# Side-chain chemistry at a nanobody interface with a putative superoxide reductase

A protein surface that mixes hydrocarbon with charged groups asks a binder to bury the former without stranding the latter away from water. This site on a putative superoxide reductase from Bacteroidota posed that problem, with leucine, valine, methionine and tryptophan exposed on strands among polar and charged neighbours. The structures and effects described here came from a structural model and are plausible predictions that have not been verified by measurement.

Target sequence: MPRVFKAIEIEKEEKEIKRDYLDRHMPHVICPDEVKRGEKFAVKVKLGDEYPHPDDHDHYISLIQLWNRETLLAEARYTAGVYGTLPSHVEIDFYIVAPDVSMNLSAMSVCTKHGLWQSEDRAVKVI

Starting nanobody sequence: QVQLVETGGGLVQAGGSLRLSCAASGNIKGINVNGWYRQAPGKQRELVAAIFVTGTTVYADSVQGRFTISRDNAKNAVYLQMNSLTPEDTAVYFCNAVRFNFNKKPPMTNYWGQGTQVTVSS

Predicted complex (target, then binder):
């Protein structure tokens, strides 16, 4: 059966065997817990805690997206080599304006070889 | 449930072209990504191309410029046009659809077709 790797869908046993593989592909959403409505704030998406991802001609992170629930907020496209052709923690800061309603943010990343990966949900309270 | 059926595979000489089709049926509302993956003998399944509901496309580097993914919403079909084929493109090609499950587990639901064989002879 084909597999598109997602941190949540991978079995506990498999996670421990493939920790570096999972870590280097996993996007993380980093932002404040609370924001005021109408406030501009930064949402960082960073791949991996411990293991950087390759930046090779045929193997790199080509796309990062930021979603609020089912709505795409922003996306960034990368070309190979923009991280110096060496492994790196791919990251980007998105600046958005808080709406009137609390958000549930998530990020997607695309590896040119290993497919799509999705972050955990990240709740943001709007006050 | 979503059902995916691939067609268009077969035998082709190097340098030739093929067009794969993937027909989707069932509960297809809420599908966020359609894609094609391939698996050669002894290798892991790998991404070939994907198209997001927003129109954004991504490709494996090895097929960039030669393959084109497209979607026909009226027919609920996804296509992979494969040009300038080489023996290294020989694999079983799988159609994929992904539904994002916000605030639910699992966070994404994948649907897969049964696969169609593409064989490129020298």
């Amino acid at each position: 059966m084909p597999r598109v790797f997602k941190a949540i869908e991978i079995e506990k046993e498999e996670k421990e065997i493939k920790r570096d593989y999972l870590d280097r592909h996993m996007p993380h959403v980093i932002c404040p817990d609370e924001v005021k409505r109408g406030e501009k704030f930064a949402v960082k998406v960073k791949l991996g805690d411990e293991y950087p991802h390759p930046d090779d001609h045929d193997h790199y992170i080509s796309l990062i997206q930021l979603w609020n629930r089912e709505t795409l907020l922003a996306e960034a496209r990368y070309t190979a080599g923009v991280y110096g052709t060496l492994p790196s923690h791919v990251e980007i800061d998105f600046y958005i304006v808080a709406p009137d309603v609390s958000m549930n943010l998530s990020a997607m990343s695309v590896c040119t070889k290993h497919g799509l990966w999705q972050s955990e949900d990240r709740a943001v309270k709007v006050i | 449930q979503v059902q995916l059926v691939e067609t268009g595979g077969g035998l082709v000489q190097a340098g030739g072209s093929l067009r794969l089709s993937c027909a989707a049926s069932g509960n297809i509302k809420g599908i966020n990504v359609n894609g094609w993956y391939r698996q050669a003998p002894g290798k892991q399944r790998e991404l070939v191309a994907a198209i997001f509901v927003t129109g954004t496309t991504v490709y494996a580097d090895s097929v960039q410029g030669r393959f084109t993914i497209s979607r026909d919403n009226a027919k609920n079909a996804v296509y992979l046009q494969m040009n300038s084929l080489t023996p290294e493109d020989t694999a079983v090609y799988f159609c994929n659809a992904v539904r994002f499950n916000f605030n639910k587990k699992p966070p994404m639901t994948n649907y897969w077709g049964q696969g169609t064989q593409v064989t490129v002879s020298s």

Numbering is sequential along each chain and follows no antibody scheme. Each candidate was built from, and compared with, the best design at that point, called the working design.

## The CDR3 loop

With p.Pro106Lys, the predicted affinity of the binder for the target rose. Neither proline nor lysine at this CDR3 position held a persistent contact with the target, so the contacts did not explain the gain. The substitution was carried forward.

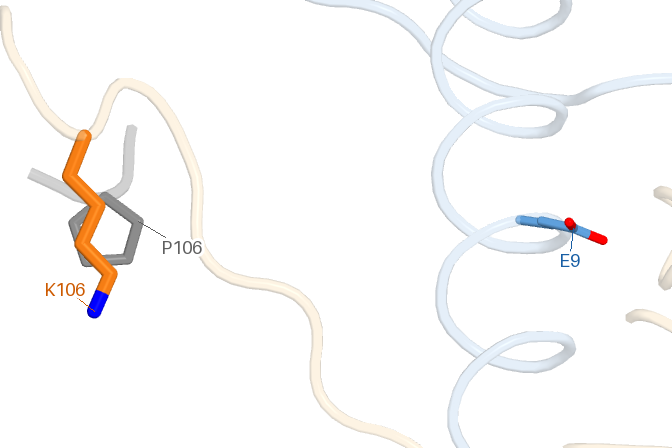
The p.Pro106Lys site with target Glu9, showing the old side chain in gray, the new one in orange and the target residue in blue. Throughout, dashed lines are the polar contacts of just the one model drawn; the text counts only contacts that most of the models share.

Relative to the working design, p.Asn103Thr gave an equivalent binder in the model. Both asparagine and threonine only grazed target Asp121, suggesting that little depended on this side chain here. Binder Phe52 lost its contact with target Val110 without evident cost. The working design was unchanged.

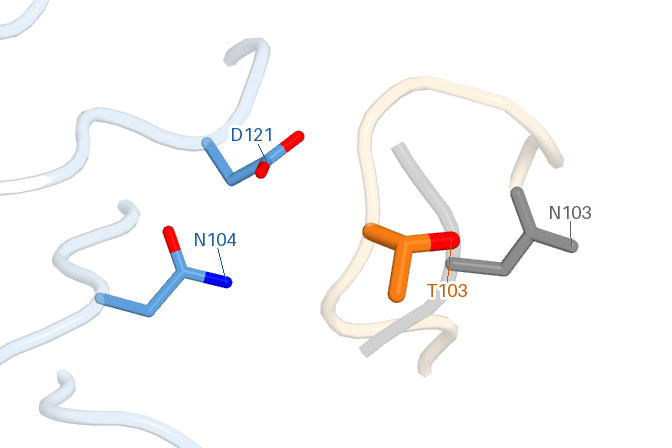
The p.Asn103Thr site with target Asn104 and Asp121.

The predicted effect of p.Phe102Trp on binding was neutral. Phenylalanine lay against target loop residues Arg69 and Glu70, and the larger indole kept these contacts while reaching target Trp67. Binder Met108 also met target Trp117. The added contact brought no net benefit, and the substitution was not retained.

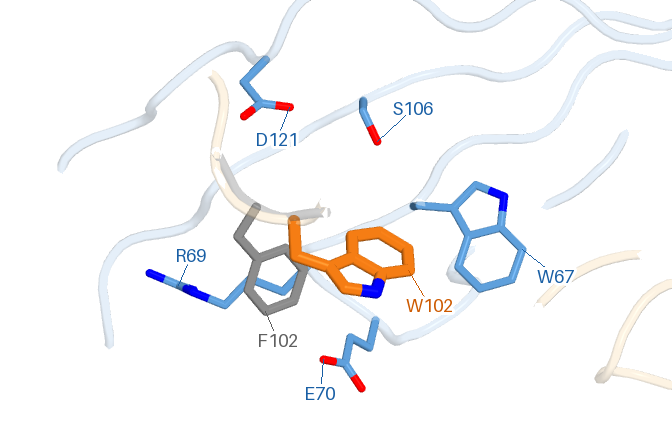
The p.Phe102Trp site with target Trp67, Arg69, Glu70, Ser106 and Asp121.

## CDR2 threonines and CDR3 side chains

With p.Thr56His and p.Phe102His together, computed affinity fell. In CDR2, Thr56 had packed against and hydrogen-bonded to target Glu75, whereas His56 rested on target Leu72. In CDR3, His102 left target Arg69 and Glu70 for a hydrogen bond to Asp121. The binder shifted, and its Phe52 exchanged target Leu63 and Val110 for Trp67. The new contacts apparently did not compensate for the old, although neither substitution could be blamed alone. Both were dropped.

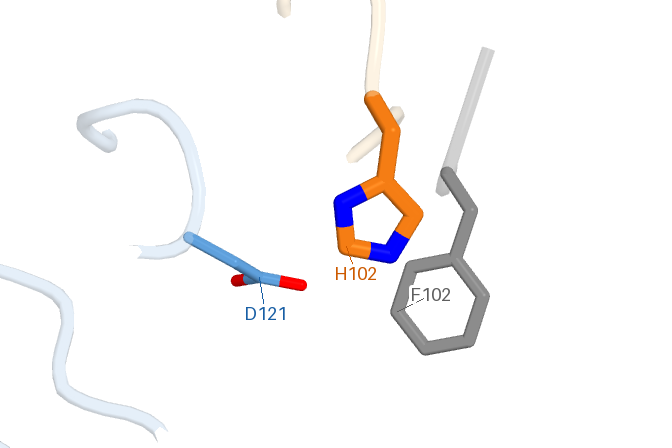
The p.Phe102His site with target Asp121, with the old binder laid onto the new pose.

The candidate carrying p.Thr54Tyr and p.Phe102Lys was predicted to be a poorer binder than the working design. Tyr54 in CDR2 kept the threonine's contact with target Leu72 and added Trp67. Binder Lys102, however, only brushed target Glu70 and lost Arg69, whose positive charge may have disfavoured a lysine. Framework Leu47 also lost its backbone hydrogen bond to target Lys113. The contributions could not be separated, and the pair was set aside.

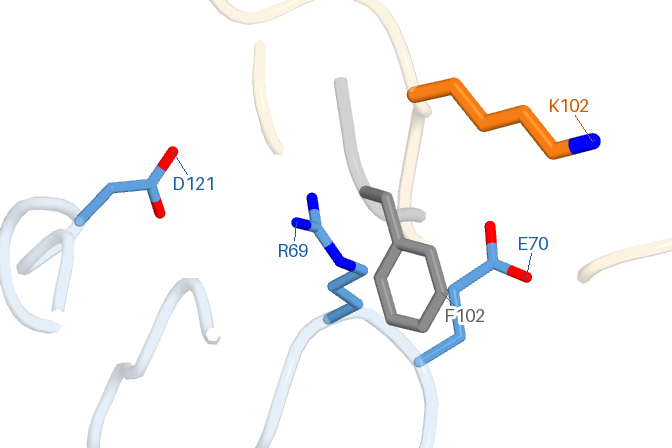
The p.Phe102Lys site with target Arg69, Glu70 and Asp121.

The joint effect of p.Thr54Pro and p.Thr57Phe was a reduction in modelled binding. Local CDR2 contacts survived: Pro54 still touched target Leu72, and Phe57 kept the backbone hydrogen bond to target Arg77. The binder nevertheless moved, separating its Phe52 from target Val110 and its framework Asp61 from target His57 and Asp58. Either proline's backbone restriction or phenylalanine's bulk might have caused the movement. Neither was kept.

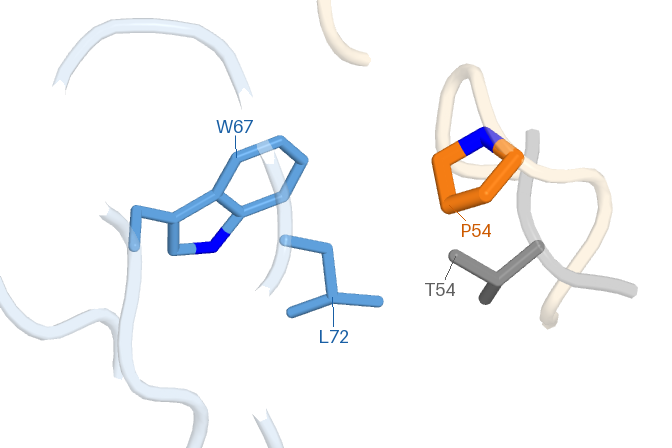
The p.Thr54Pro site with target Trp67 and Leu72.

With p.Pro107Leu, predicted affinity stayed where it was. This CDR3 proline made only glancing contact with target Gln118, and leucine added an equally light touch on target Phe5. The extra hydrocarbon probably found too little surface to bury, and Pro107 remained.

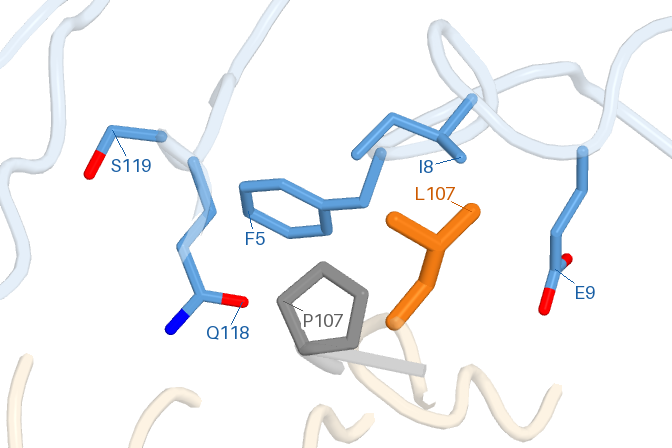
The p.Pro107Leu site with target Phe5, Ile8, Glu9, Gln118 and Ser119.

## The target's strand face

Relative to the working design, p.Phe52Leu made a far poorer binder in the prediction. The CDR2 phenylalanine had spanned target Leu63, Gln65, Val110 and Leu116, a largely hydrophobic patch. With leucine, the model could not place the binder reliably. Hydrophobicity alone therefore seemed insufficient, perhaps because a short, branched side chain could not cover the same area as a flat ring. Phe52 was retained.

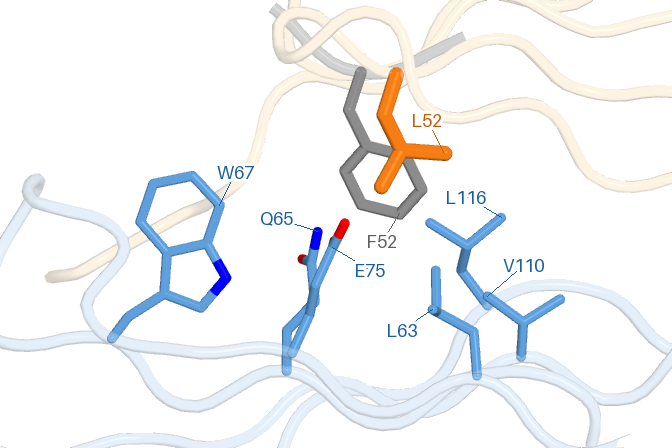
The p.Phe52Leu site with target Leu63, Gln65, Trp67, Glu75, Val110 and Leu116.

The effect of p.Phe52Ser with p.Thr57Val was a large reduction in predicted binding. No dependable arrangement of the complex emerged, so the fate of the backbone bond from binder position 57 to target Arg77 was unknown. Replacing the ring with a small polar group was the likelier cause, given the leucine result, but the valine was not tested alone. The candidate was discarded.

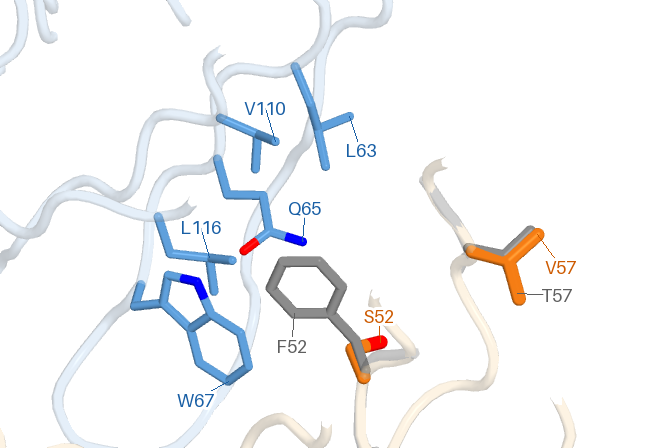
The p.Phe52Ser and p.Thr57Val candidate laid onto the earlier design's pose, with target Leu63, Gln65, Trp67, Val110 and Leu116.

With p.Phe100Gly and p.Phe102Tyr, computed affinity fell sharply, and the binder's placement was again uncertain. In CDR3, Phe100 had covered target Trp67 and Met108, while Phe102 lay on target Arg69 and Glu70. Glycine removed a packing side chain and probably loosened the loop, although the tyrosine hydroxyl could also have contributed. Neither substitution went forward.

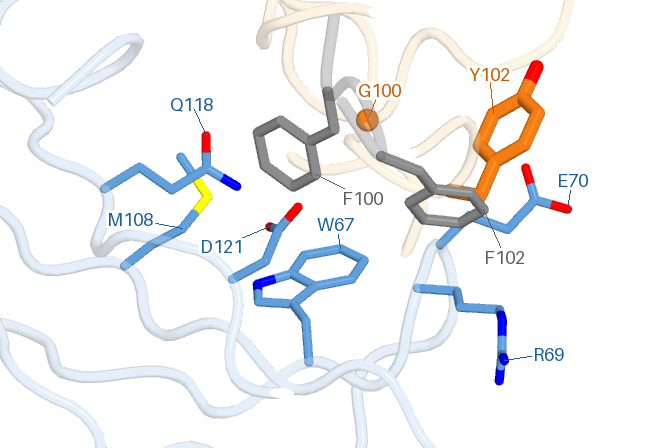
The p.Phe100Gly and p.Phe102Tyr sites with target Trp67, Arg69, Glu70, Met108, Gln118 and Asp121.

Compared with the working design, p.Phe52Met gave a poorer predicted binder. Methionine preserved the contacts with target Leu63 and Gln65 but not those with Val110 and Leu116. The penalty was smaller than for leucine, possibly because a longer, flexible chain could mimic part of the ring's footprint. Phenylalanine stayed in place.

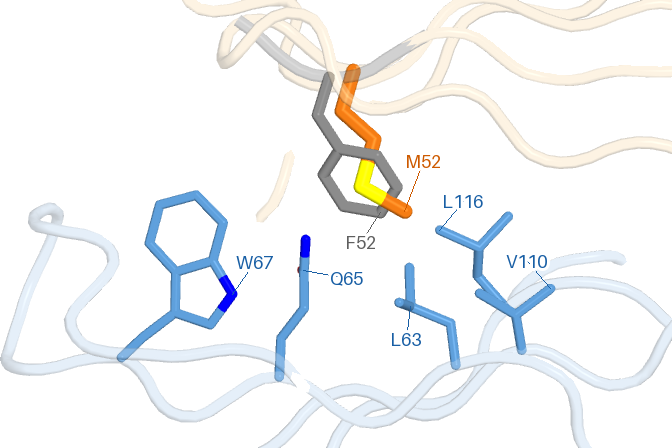
The p.Phe52Met site with target Leu63, Gln65, Trp67, Val110 and Leu116.

The effect of p.Phe100Met was a large improvement in predicted binding. Methionine maintained the packing on target Trp67 and Met108 and extended it to Gln118. Binder Asn101 gained a backbone hydrogen bond to that glutamine, framework Glu46 formed a salt bridge with target Lys113, and binder Phe52 reached target Met108, while binder Asp61 left target His57. A flexible nonpolar chain may have let the binder settle more closely than the rigid ring had allowed. This candidate became the working design.

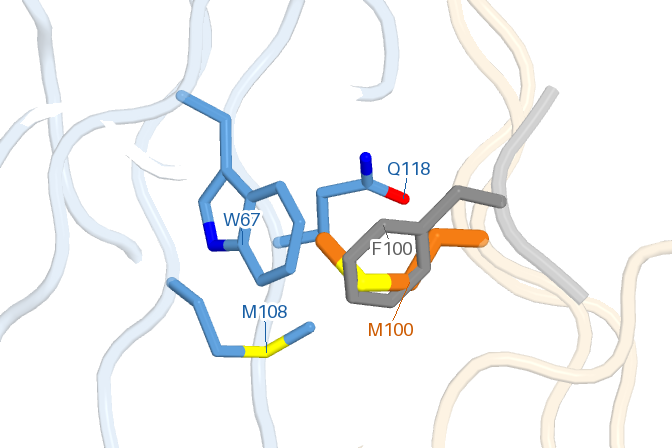
The p.Phe100Met site with target Trp67, Met108 and Gln118.

With p.Met100His, modelled affinity dropped steeply. Histidine still touched target Trp67 and Gln118, even hydrogen-bonding to the latter, but lost target Met108. The Glu46 salt bridge disappeared from the binder, as did the hydrogen bonds from its Asn101 to target Gln118 and from its Asn103 to target Asn104. A polar ring appeared ill suited to this nonpolar spot despite its new bond, and Met100 was kept.

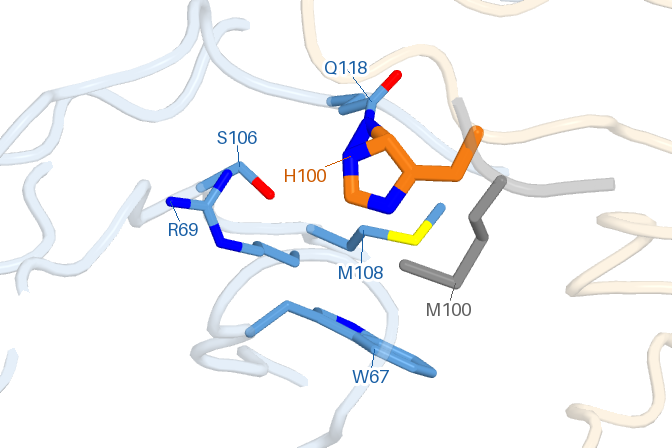
The p.Met100His site with target Trp67, Arg69, Ser106, Met108 and Gln118.

Relative to the working design, p.Val58Thr with p.Asn103Ser was predicted to bind less well. Val58 in CDR2 had packed against target Leu63 and Val110, whereas the similarly sized but polar threonine only skimmed Ser62, Arg77 and Val110. In this working design, CDR3 Asn103 hydrogen-bonded to target Arg69, Asn104 and, through the backbone, Asp121; serine held no lasting contact. The salt bridge from binder Glu46 was also lost. Either substitution could have been responsible, and both were dropped.

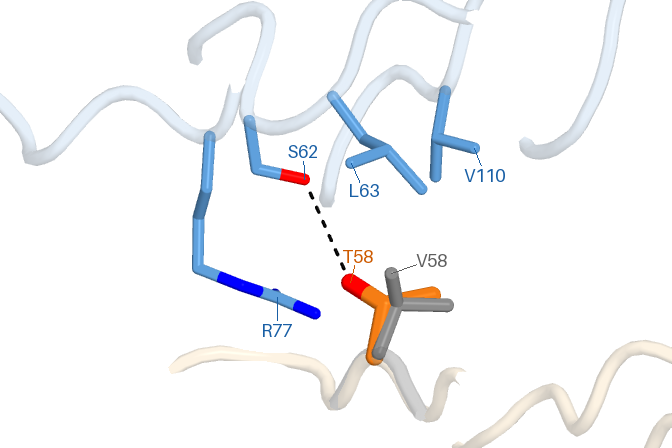
The p.Val58Thr site with target Ser62, Leu63, Arg77 and Val110.

## CDR3 beside target Gln118 and Asp121

The combined effect of p.Lys104Gly and p.Lys105Gly was an improvement in computed binding. Binder position 104 kept its backbone hydrogen bond to target Asp121, and position 105 exchanged a marginal contact with target Glu120 for its own backbone bond to Asp121. Binder Phe102 gained a backbone bond to target Asn104, while binder Asn103 lost its bonds to target Asn104 and Asp121. Glycine's conformational freedom may have helped the main chain approach the carboxylate. Both substitutions were carried forward, with their individual shares unresolved.

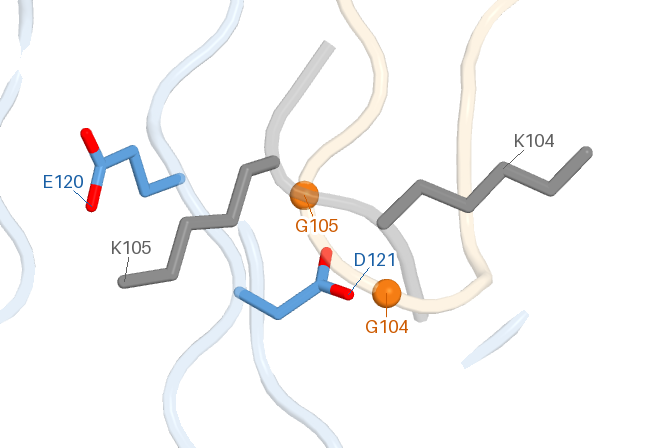
The p.Lys104Gly and p.Lys105Gly sites with target Glu120 and Asp121.

With p.Asn101Asp, predicted affinity fell greatly. Asparagine had supported a backbone hydrogen bond to target Gln118, whereas aspartate made no sustained contact. Since the side chains are nearly the same shape, the negative charge or the loss of the amide donor may have altered how the loop sat. Asn101 was retained.

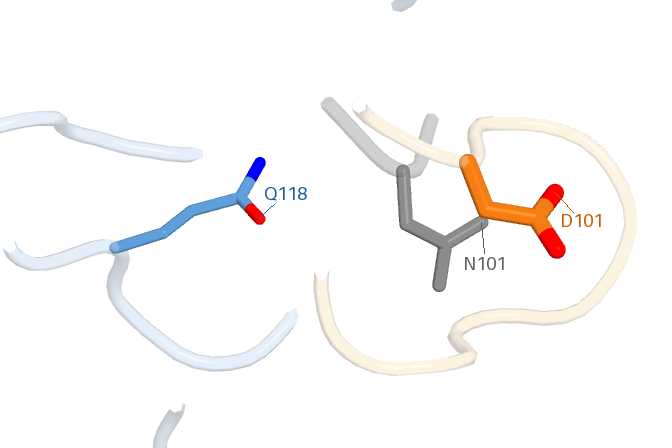
The p.Asn101Asp site with target Gln118.

Relative to the working design, p.Asn101Asp with p.Met108Leu made a far poorer binder in the model. Binder Asp101 merely brushed target Gln118, without the backbone bond. Binder Met108 had lain against target Leu116 and Gln118, but leucine reached only Gln118, and binder Met100 lost its contact with that glutamine. Aspartate alone had already incurred a large penalty, so leucine evidently failed to rescue it, while its own effect remained unknown. The pair was rejected.

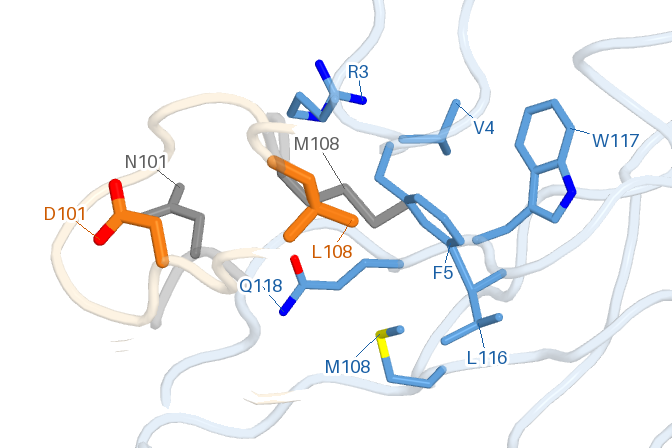
The p.Asn101Asp and p.Met108Leu sites with target residues including Phe5, Met108, Leu116, Trp117 and Gln118.

## The whole interface

The best design combined p.Phe100Met, p.Lys104Gly, p.Lys105Gly and p.Pro106Lys, all in CDR3. It was predicted to bind far better than the starting nanobody, and its interface was modelled with confidence.

Final sequence: QVQLVETGGGLVQAGGSLRLSCAASGNIKGINVNGWYRQAPGKQRELVAAIFVTGTTVYADSVQGRFTISRDNAKNAVYLQMNSLTPEDTAVYFCNAVRMNFNGGKPMTNYWGQGTQVTVSS

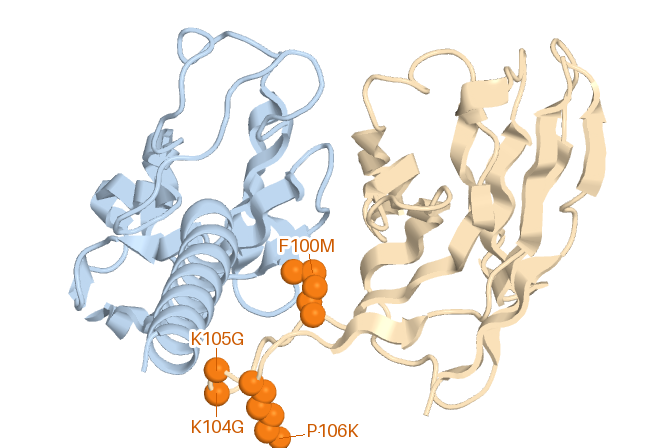
The final complex, with the target in pale blue, the binder in pale orange and the side chains that differ from the start as orange spheres.

The predictions favoured a binder that covered the target's strands with nonpolar side chains of particular shapes. Binder position 52 did best with phenylalanine across target Leu63, Gln65, Val110 and Leu116, with binder Val58 alongside. Position 100 did best with flexible methionine against target Trp67, Met108 and Gln118. At binder position 102, either phenylalanine or tryptophan suited target Arg69 and Glu70.

Around this packing, the favoured design relied largely on backbone hydrogen bonds: binder Leu47 to target Lys113, Thr57 to target Arg77, Asn101 to target Gln118, and the glycine pair at 104 and 105 to target Asp121. Binder Thr56 added a hydrogen bond to target Glu75, and lysine was preferred to proline at binder position 106 for no clear structural reason.

The predictions argued against aliphatic replacements at binder position 52, histidine at 100 and aspartate at 101. Less certainly, because they appeared only in pairs, they also disfavoured glycine at 100, histidine or lysine at 102, threonine at 58 and the tested replacements of the CDR2 threonines.